User: The target is regulating synaptic membrane exocytosis protein 1-like from Enteropneusta, possibly a single domain of it.

Target sequence: MGNMVSEENPFGPGQIVEGRQREAENKLGEIQLSFSRRKGQLIIEVVRARGLTPKPGRITPAAPYVKLYLMWGRVCIGKKKTRTVEPSFVPVFQEQFAFSWEYTGKILQVKVWGNYDMLLDRKNFIGMVQIRLEQLSVPQSGEELNGWYKLLPVP

Starting minibinder: SPLGETERERRREREEDIALLREDKRDNERQIELILASNLSGKEKAAKIALLLEDIEIDKEMIRRLEAQ

Here is the predicted structure of the unmutated complex.
């Protein structure tokens, strides 16, 4: 059904933790993702996030958005972006994206950004998740695999 | 013909994807200009710009591949 993020298991299904990320102590928040399969497509929903951090030196939340990168080795074969939502530390996105499903060797990168001035397009990187897709057990029945993922700094 | 309509739909989708990637690239470029003009330290500027440059390179390569179709 999905994971429950906890202090004992803070990572979501298939999440990759690399290098310095293993030692990261900063809490950058969490993002909820949902995965399902439909007729050879992987459907990814960016559901919501929580515990997001403000830009250093500020106390107000950014207006967040999320970028998704489907990586095959070092080549990006798919890139999607949510809308920018209203400023919040607990944004709700509820946006779905379809990717062609090809089984092996692919990694999903999820990067959360925040904007502070929509007119000036100021972007602040908040955190990221990397997911080894072949390690997900996405049901072929069409049921969703839902999970919370710990946001990590750049590896 | 049905085949001709399918090809037109794929071309239209491709053109829309290219437009979105170009907009993303321009947004990233604009943000780099703002960072360079800011009073952030050189170290902070370099770190932020590196992430944006990486994203710009992804945009450029994806545009190149779509235009070659």
């Amino acid at each position: 059904m999905g994971n429950m993020v906890s202090e004992e298991n803070p990572f979501g299904p298939g999440q990759i933790v690399e290098g310095r990320q293993r030692e990261a102590e900063n809490k950058l928040g969490e993002i909820q993702l949902s995965f399902s399969r439909r007729k050879g497509q992987l459907i990814i929903e960016v559901v919501r996030a929580r515990g997001l951090t403000p830009k250093p030196g500020r106390i107000t939340p950014a207006a967040p958005y999320v970028k998704l990168y489907l990586m095959w080795g070092r080549v990006c074969i798919g890139k999607k972006k949510t809308r920018t939502v209203e400023p919040s530390f607990v944004p709700v996105f509820q946006e779905q994206f379809a990717f062609s499903w090809e089984y092996t060797g692919k990694i999903l990168q999820v990067k959360v950004w925040g904007n502070y001035d929509m007119l000036l397009d100021r972007k602040n990187f908040i955190g990221m998740v990397q997911i080894r897709l072949e390690q997900l057990s996405v049901p072929q029945s069409g049921e969703e695999l839902n999970g919370w993922y710990k946001l990590l700094p750049v590896p | 013909s049905p085949l001709g309509e399918t090809e037109r739909e794929r071309r239209r989708e491709r053109e829309e994807d290219i437009a979105l990637l170009r907009e993303d690239k321009r947004d990233n470029e604009r943000q780099i200009e703002l960072i360079l003009a800011s009073n952030l330290s050189g170290k902070e500027k370099a770190a932020k710009i590196a992430l944006l440059l990486e994203d710009i390179e992804i945009d450029k390569e994806m545009i190149r591949r779509l235009e070659a179709q």

Advisor: All structures and binding changes here are computed predictions, not measurements.

User: Does R30Q+L51V hurt the minibinder's binding?

Advisor: Yes, it hurts predicted binding. Binder R30, on helix 1, forms a salt bridge with target D121, while binder L51, on helix 2, rests against the target's hydrophobic W113, F125 and V154. The variant cannot be placed reliably, but glutamine lacks the charge and valine may be too short for that patch. The starting design remains the parent sequence, on which the next variant is built.

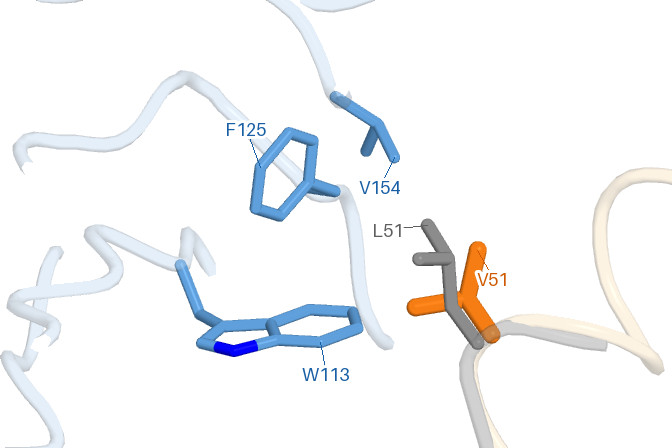
L51V beside target W113, F125 and V154, with the old side chain gray, the new one orange and target residues blue. Dashes in these pictures mark polar contacts in a single prediction; the text counts only contacts that most of the models share.

User: Does N28E+I58Q make the binder–target association less stable?

Advisor: Yes, the modelled association becomes far less stable. Binder N28, on helix 1, hydrogen-bonds to target K123, and binder I58, on helix 2, lies against target Y69 and C76. The new contacts are uncertain, though polar glutamine plausibly suits that nonpolar surface poorly. Neither swap is kept.

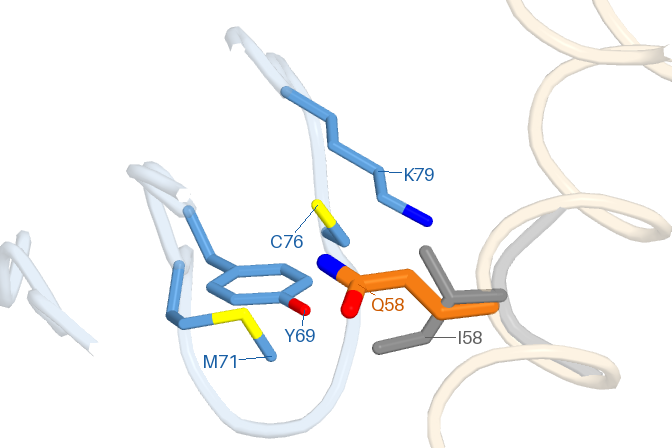
I58Q overlaid on the parent's pose, near target Y69, M71, C76 and K79.

User: True or false: D59N+R65M would cost the binder some of its binding.

Advisor: False; it gains predicted binding and becomes the parent sequence. On helix 2, D59N turns a salt bridge with target K79 into a hydrogen bond, and R65M trades a hydrogen bond to the backbone of target C76 for packing against target V75. A like-charge approach between binder D27 and target D121 also disappears. Nonpolar contact or reduced repulsion could each contribute.

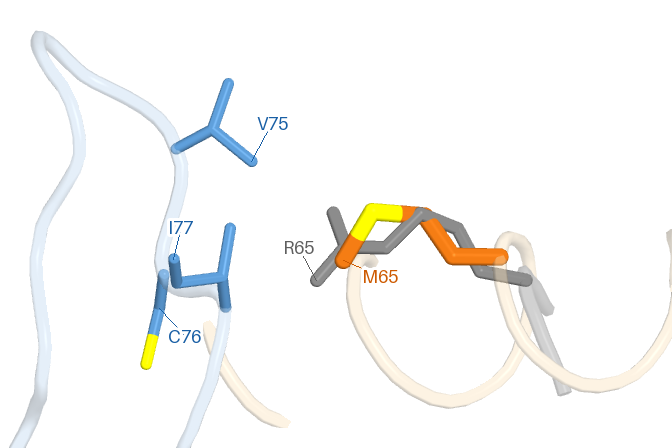
R65M beside target V75, C76 and I77.

User: Does binding survive I58H+N59D intact?

Advisor: No, it weakens greatly in the prediction, so the parent stays. Binder H58 still meets target Y69 and C76 and adds M71, and binder D59 regains its salt bridge to target K79. However, binder M62 loses target C76 and K79, and binder M65 leaves target V75. The more polar histidine ring may unsettle the packing further along helix 2.

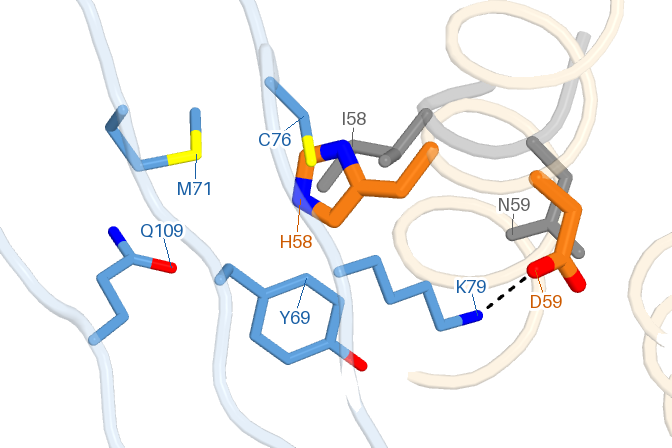
I58H+N59D among target Y69, M71, C76, K79 and Q109.

User: Is D24L+Q31A+E61Q a gain-of-affinity change?

Advisor: No, it sharply reduces predicted affinity and is dropped. On helix 1, binder D24 pairs with target K67, K79 and K81, and binder Q31 leans on target K123. Binder E61, on helix 2, has no lasting contact. No dependable arrangement emerges for the variant, and removing an acid from a lysine cluster is a likely cause.

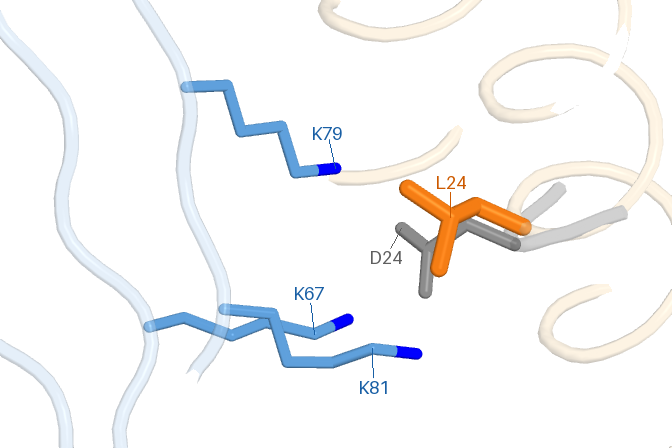
D24L superimposed on the parent's pose, with target K67, K79 and K81.

User: Does L40Y+K43E+R64A hurt binding?

Advisor: No, it is predicted to help, and all these swaps enter the parent sequence. Binder L40, in the loop between the helices, only grazes target D121, whereas tyrosine both packs against it and hydrogen-bonds to it. Binder positions 43 and 64, on helix 2, have no persistent contact before or after. Still, shedding positive charge there may suit this lysine-rich site, so tyrosine cannot take sole credit.

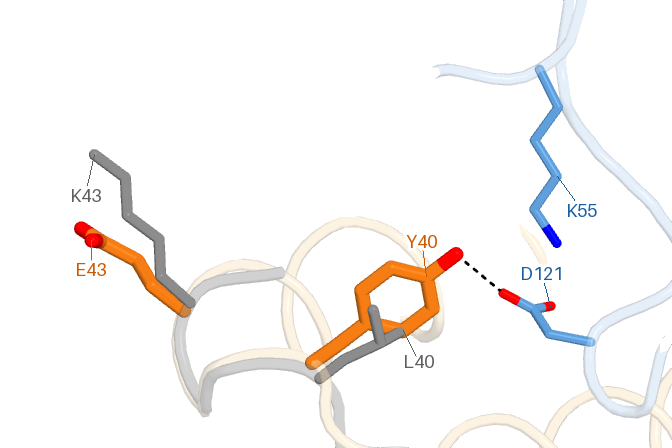
L40Y+K43E with target K55 and D121.

User: Does N28Q+M62T make the association less stable?

Advisor: Yes, it is computed to be much less stable, and the parent stands. Binder N28 only brushes target K67 at this stage, but binder M62 lies across target C76, G78 and K79. The variant's placement is unresolved; short, polar threonine probably cannot cover the strand as methionine does.

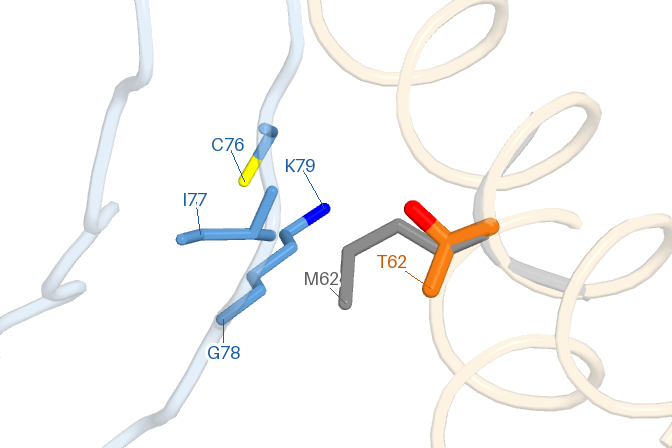
M62T overlaid on the parent's pose, beside target C76, I77, G78 and K79.

User: True or false: Q31Y+L51F would cost some binding.

Advisor: True, much of the predicted binding is lost, so neither swap stays. Binder Y31 preserves glutamine's packing and backbone hydrogen bond with target K123. Binder F51 touches target W113 and F125, where this parent's leucine touches F125 and V154. Elsewhere, binder D27 gains a salt bridge to target K81, but binder M62 and M65 lose target C76 and V75, respectively. The bulky rings may shift the helices, though the contacts hardly explain so large a loss.

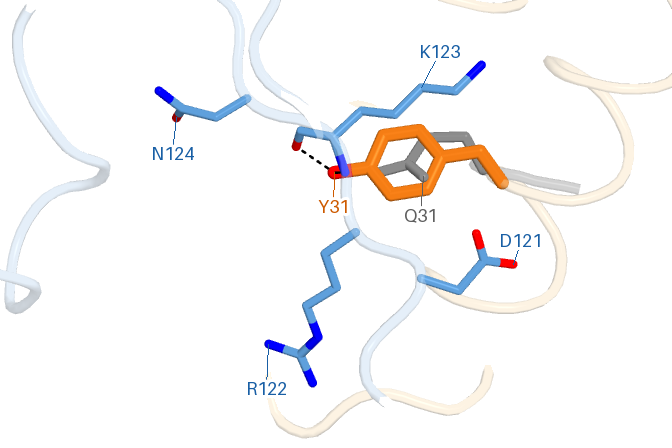
Q31Y beside target D121, R122, K123 and N124.

User: Does binding survive Q31Y+L34M+M62I intact?

Advisor: No, modelled binding weakens, and the parent is retained. This time binder Y31 rests on target D121 and K123 without the backbone hydrogen bond. L34M, on helix 1, exchanges packing on target L120 for a glancing touch of L119, and M62I shifts from target C76 to I77. Despite new salt bridges elsewhere, binder L51 loses target F125 and V154, suggesting that added charge pairs do not replace hydrophobic fit.

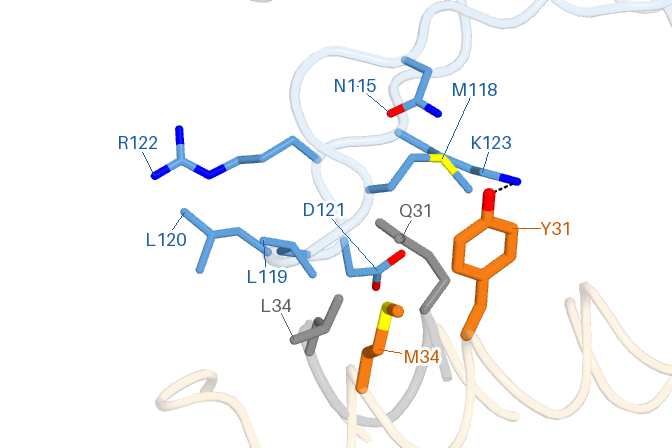
Q31Y+L34M near target L119, L120, D121 and K123.

User: Is Y40F+D55L a gain-of-affinity change?

Advisor: No, expected affinity falls steeply, and the variant is set aside. Binder D55, midway along helix 2, forms salt bridges with target K67 and K79, and both touches and hydrogen-bonds to target Y69. Leucine can supply neither polar interaction, while Y40F removes the hydroxyl from the residue that bonds to target D121. With no trustworthy structure for the variant, either loss could matter.

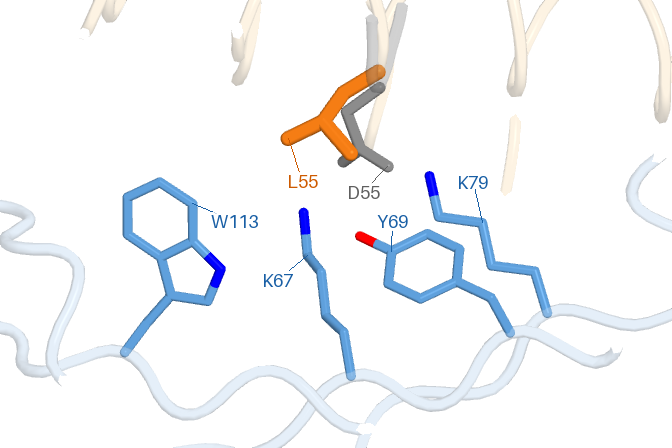
D55L placed on the parent's pose, among target K67, Y69, K79 and W113.

User: Does L34F+K48M+D55E hurt binding?

Advisor: Yes, it badly hurts predicted binding and is not kept. Binder E55 holds target K67 and Y69 but trades K79 for K111 and W113, while binder D24 loses target K81. L34F adds target D121 to its L120 contact, and K48M, on helix 2, gives up a faint contact with target N124. Glutamate keeps the charge, so its extra length may disturb the lysine network, although the other swaps cloud that reading.

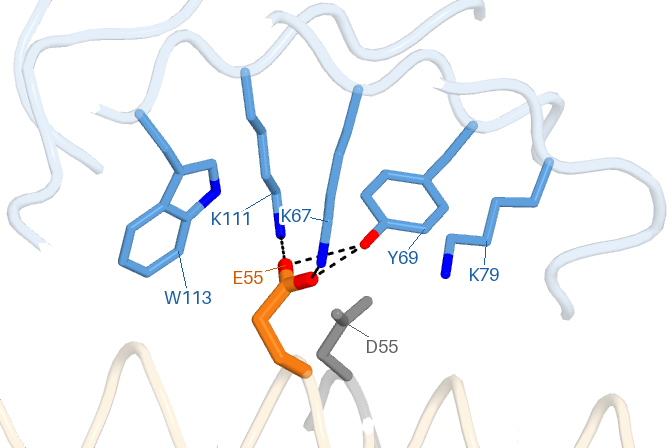
D55E among target K67, Y69, K79, K111 and W113.

User: Does R26A+L34I make the association less stable?

Advisor: No, the predicted association becomes more stable, making this the parent sequence. Binder I34 sits against target R122, whereas leucine sits against L120. Binder position 26, on helix 1, makes no sustained contact with either side chain. Isoleucine's branching may fit the arginine's nonpolar stem, while alanine favors helices and removes another positive charge. Their contributions cannot be separated.

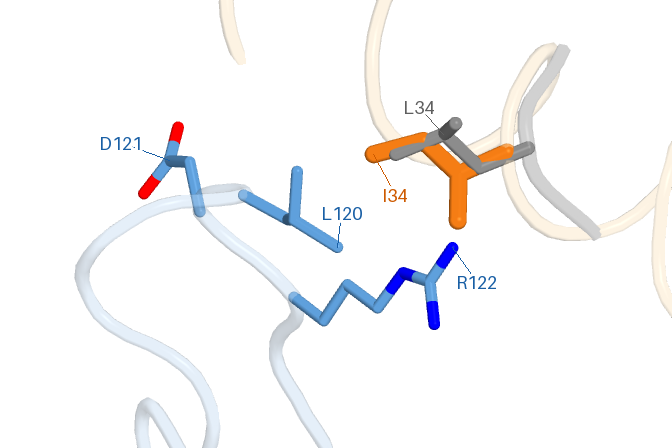
L34I beside target L120, D121 and R122.

User: True or false: R30S+L52K+D55A would cost some binding.

Advisor: True, the computed loss is large, and the parent carries on. The swaps remove the charges that pair binder R30 with target D121 and binder D55 with target K67 and K79. They also put lysine where binder L52, on helix 2, meets target W113. The variant has no clear docking position, plausibly because it loses an acid and gains a base opposite an already positive surface.

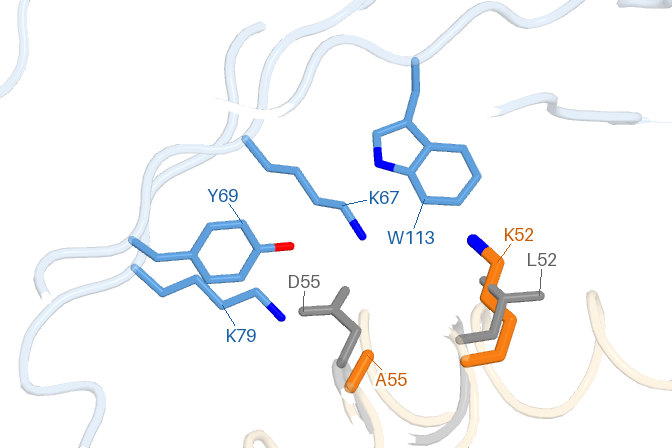
L52K+D55A overlaid on the parent's pose, with target K67, Y69, K79 and W113.

User: Does binding survive R22K+K48R+L51Y intact?

Advisor: No, it is predicted to weaken, so these swaps are dropped. Binder Y51 keeps target W113 and hydrogen-bonds to K111, but loses F125 and V154. Binder L52 also leaves target W113, and binder E54 loses its salt bridge to target K111. K48R replaces a hydrogen bond to target N124 with light contact, while R22K, on helix 1, has no steady partner. Tyrosine may be too large and polar for leucine's niche.

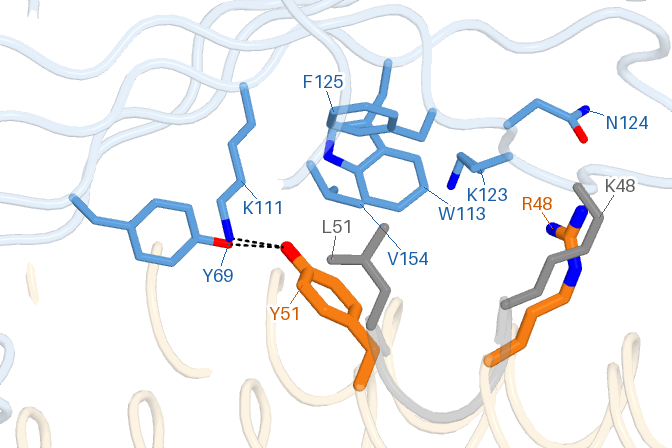
K48R+L51Y near target K111, W113, N124, F125 and V154.

User: Is D24Q+K48L+D55I a gain-of-affinity change?

Advisor: No, it greatly reduces modelled affinity, leaving the parent in place. Both binder aspartates facing target K67 and K79 become neutral, and leucine cannot reproduce binder K48's hydrogen bond to target N124. The new geometry is uncertain, but leaving the target's lysine cluster without these partners is a likely explanation.

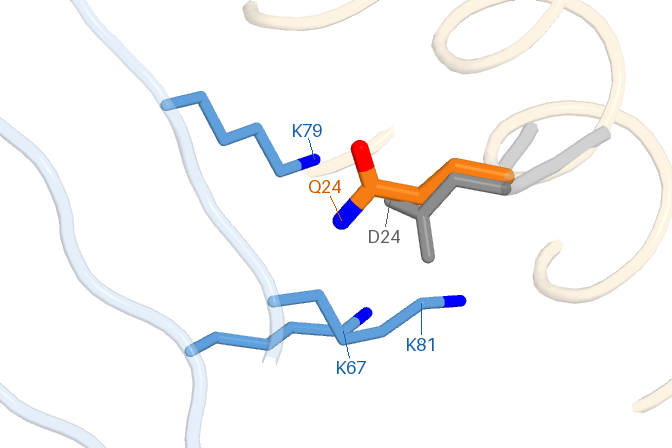
D24Q superimposed on the parent's pose, near target K67, K79 and K81.

User: Does K48S+I58V hurt binding?

Advisor: Yes, predicted binding suffers heavily, and neither swap is adopted. Serine may not reach target N124 as binder K48 does, and valine offers target Y69 and C76 less surface than binder I58. The variant yields no reliable contacts to explain the size of the drop.

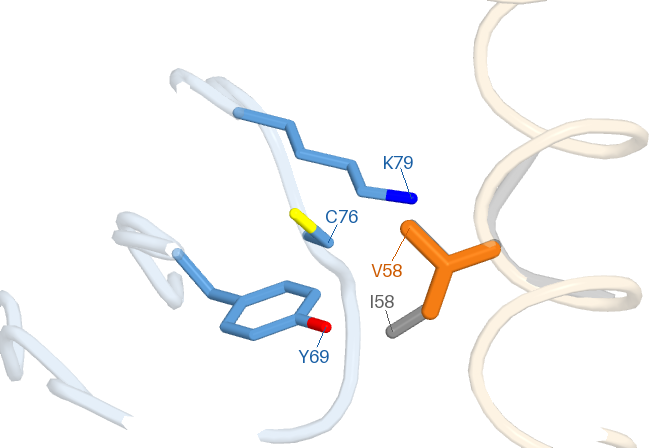
I58V beside target Y69, C76 and K79.

User: Does I34Q+Y40Q make the association less stable?

Advisor: Yes, it is expected to be less stable, so the parent stays. Binder position 34 moves from target R122 back to L120. In this parent, binder Y40 hydrogen-bonds to target K55, whereas glutamine bonds to target D121. Binder Q31 also loses its bond to the backbone of target D121. Flexible, polar glutamines may fill this region less well than a branched chain and a ring.

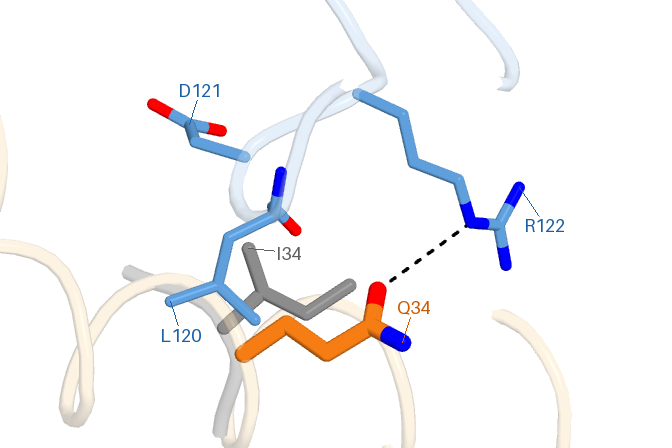
I34Q beside target L120, D121 and R122.

User: Which design comes out best overall?

Advisor: The one carrying R26A+L34I+L40Y+K43E+D59N+R64A+R65M. Its predicted binding is far better than the starting design's, and its interface is modelled with confidence.

Final sequence: SPLGETERERRREREEDIALLREDKADNERQIEIILASNYSGEEKAAKIALLLEDIEINKEMIAMLEAQ

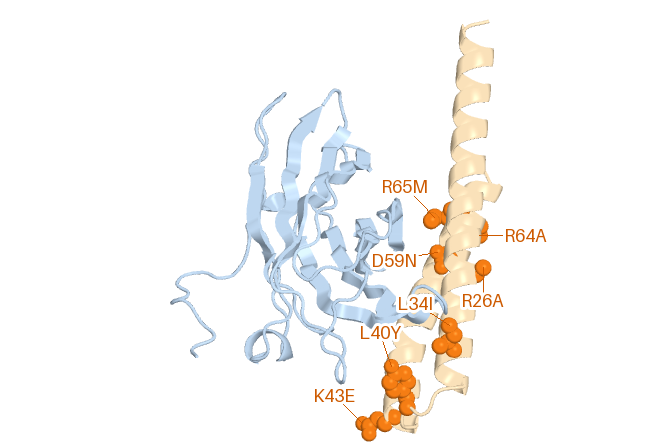
The whole final complex, with the target pale blue, the binder pale orange and side chains that differ from the start as orange spheres.

User: What does this target want from a binder?

Advisor: The predictions favor short acids facing its lysines: binder D24 against target K67, K79 and K81, and binder D55 against target K67, K79 and neighboring Y69. Around these they favor closely fitted nonpolar side chains, with binder L51 on target W113, F125 and V154, binder L52 on target W113, binder I58 on target Y69 and C76, and binder M62 along target C76 to K79.

Along target D121 to N124, they favor binder R30 for charge pairing, Q31 and K48 for hydrogen bonds, and I34 for packing, with tyrosine at binder loop position 40. Every improved variant also removes a basic residue at or beyond the edge of the interface.

Because the swaps come in groups, these preferences are inferences. The predictions disfavor neutralizing binder D24 or D55, lengthening D55, putting aromatic rings at binder positions 31 or 51, and making binder L51, I58 or M62 smaller or more polar.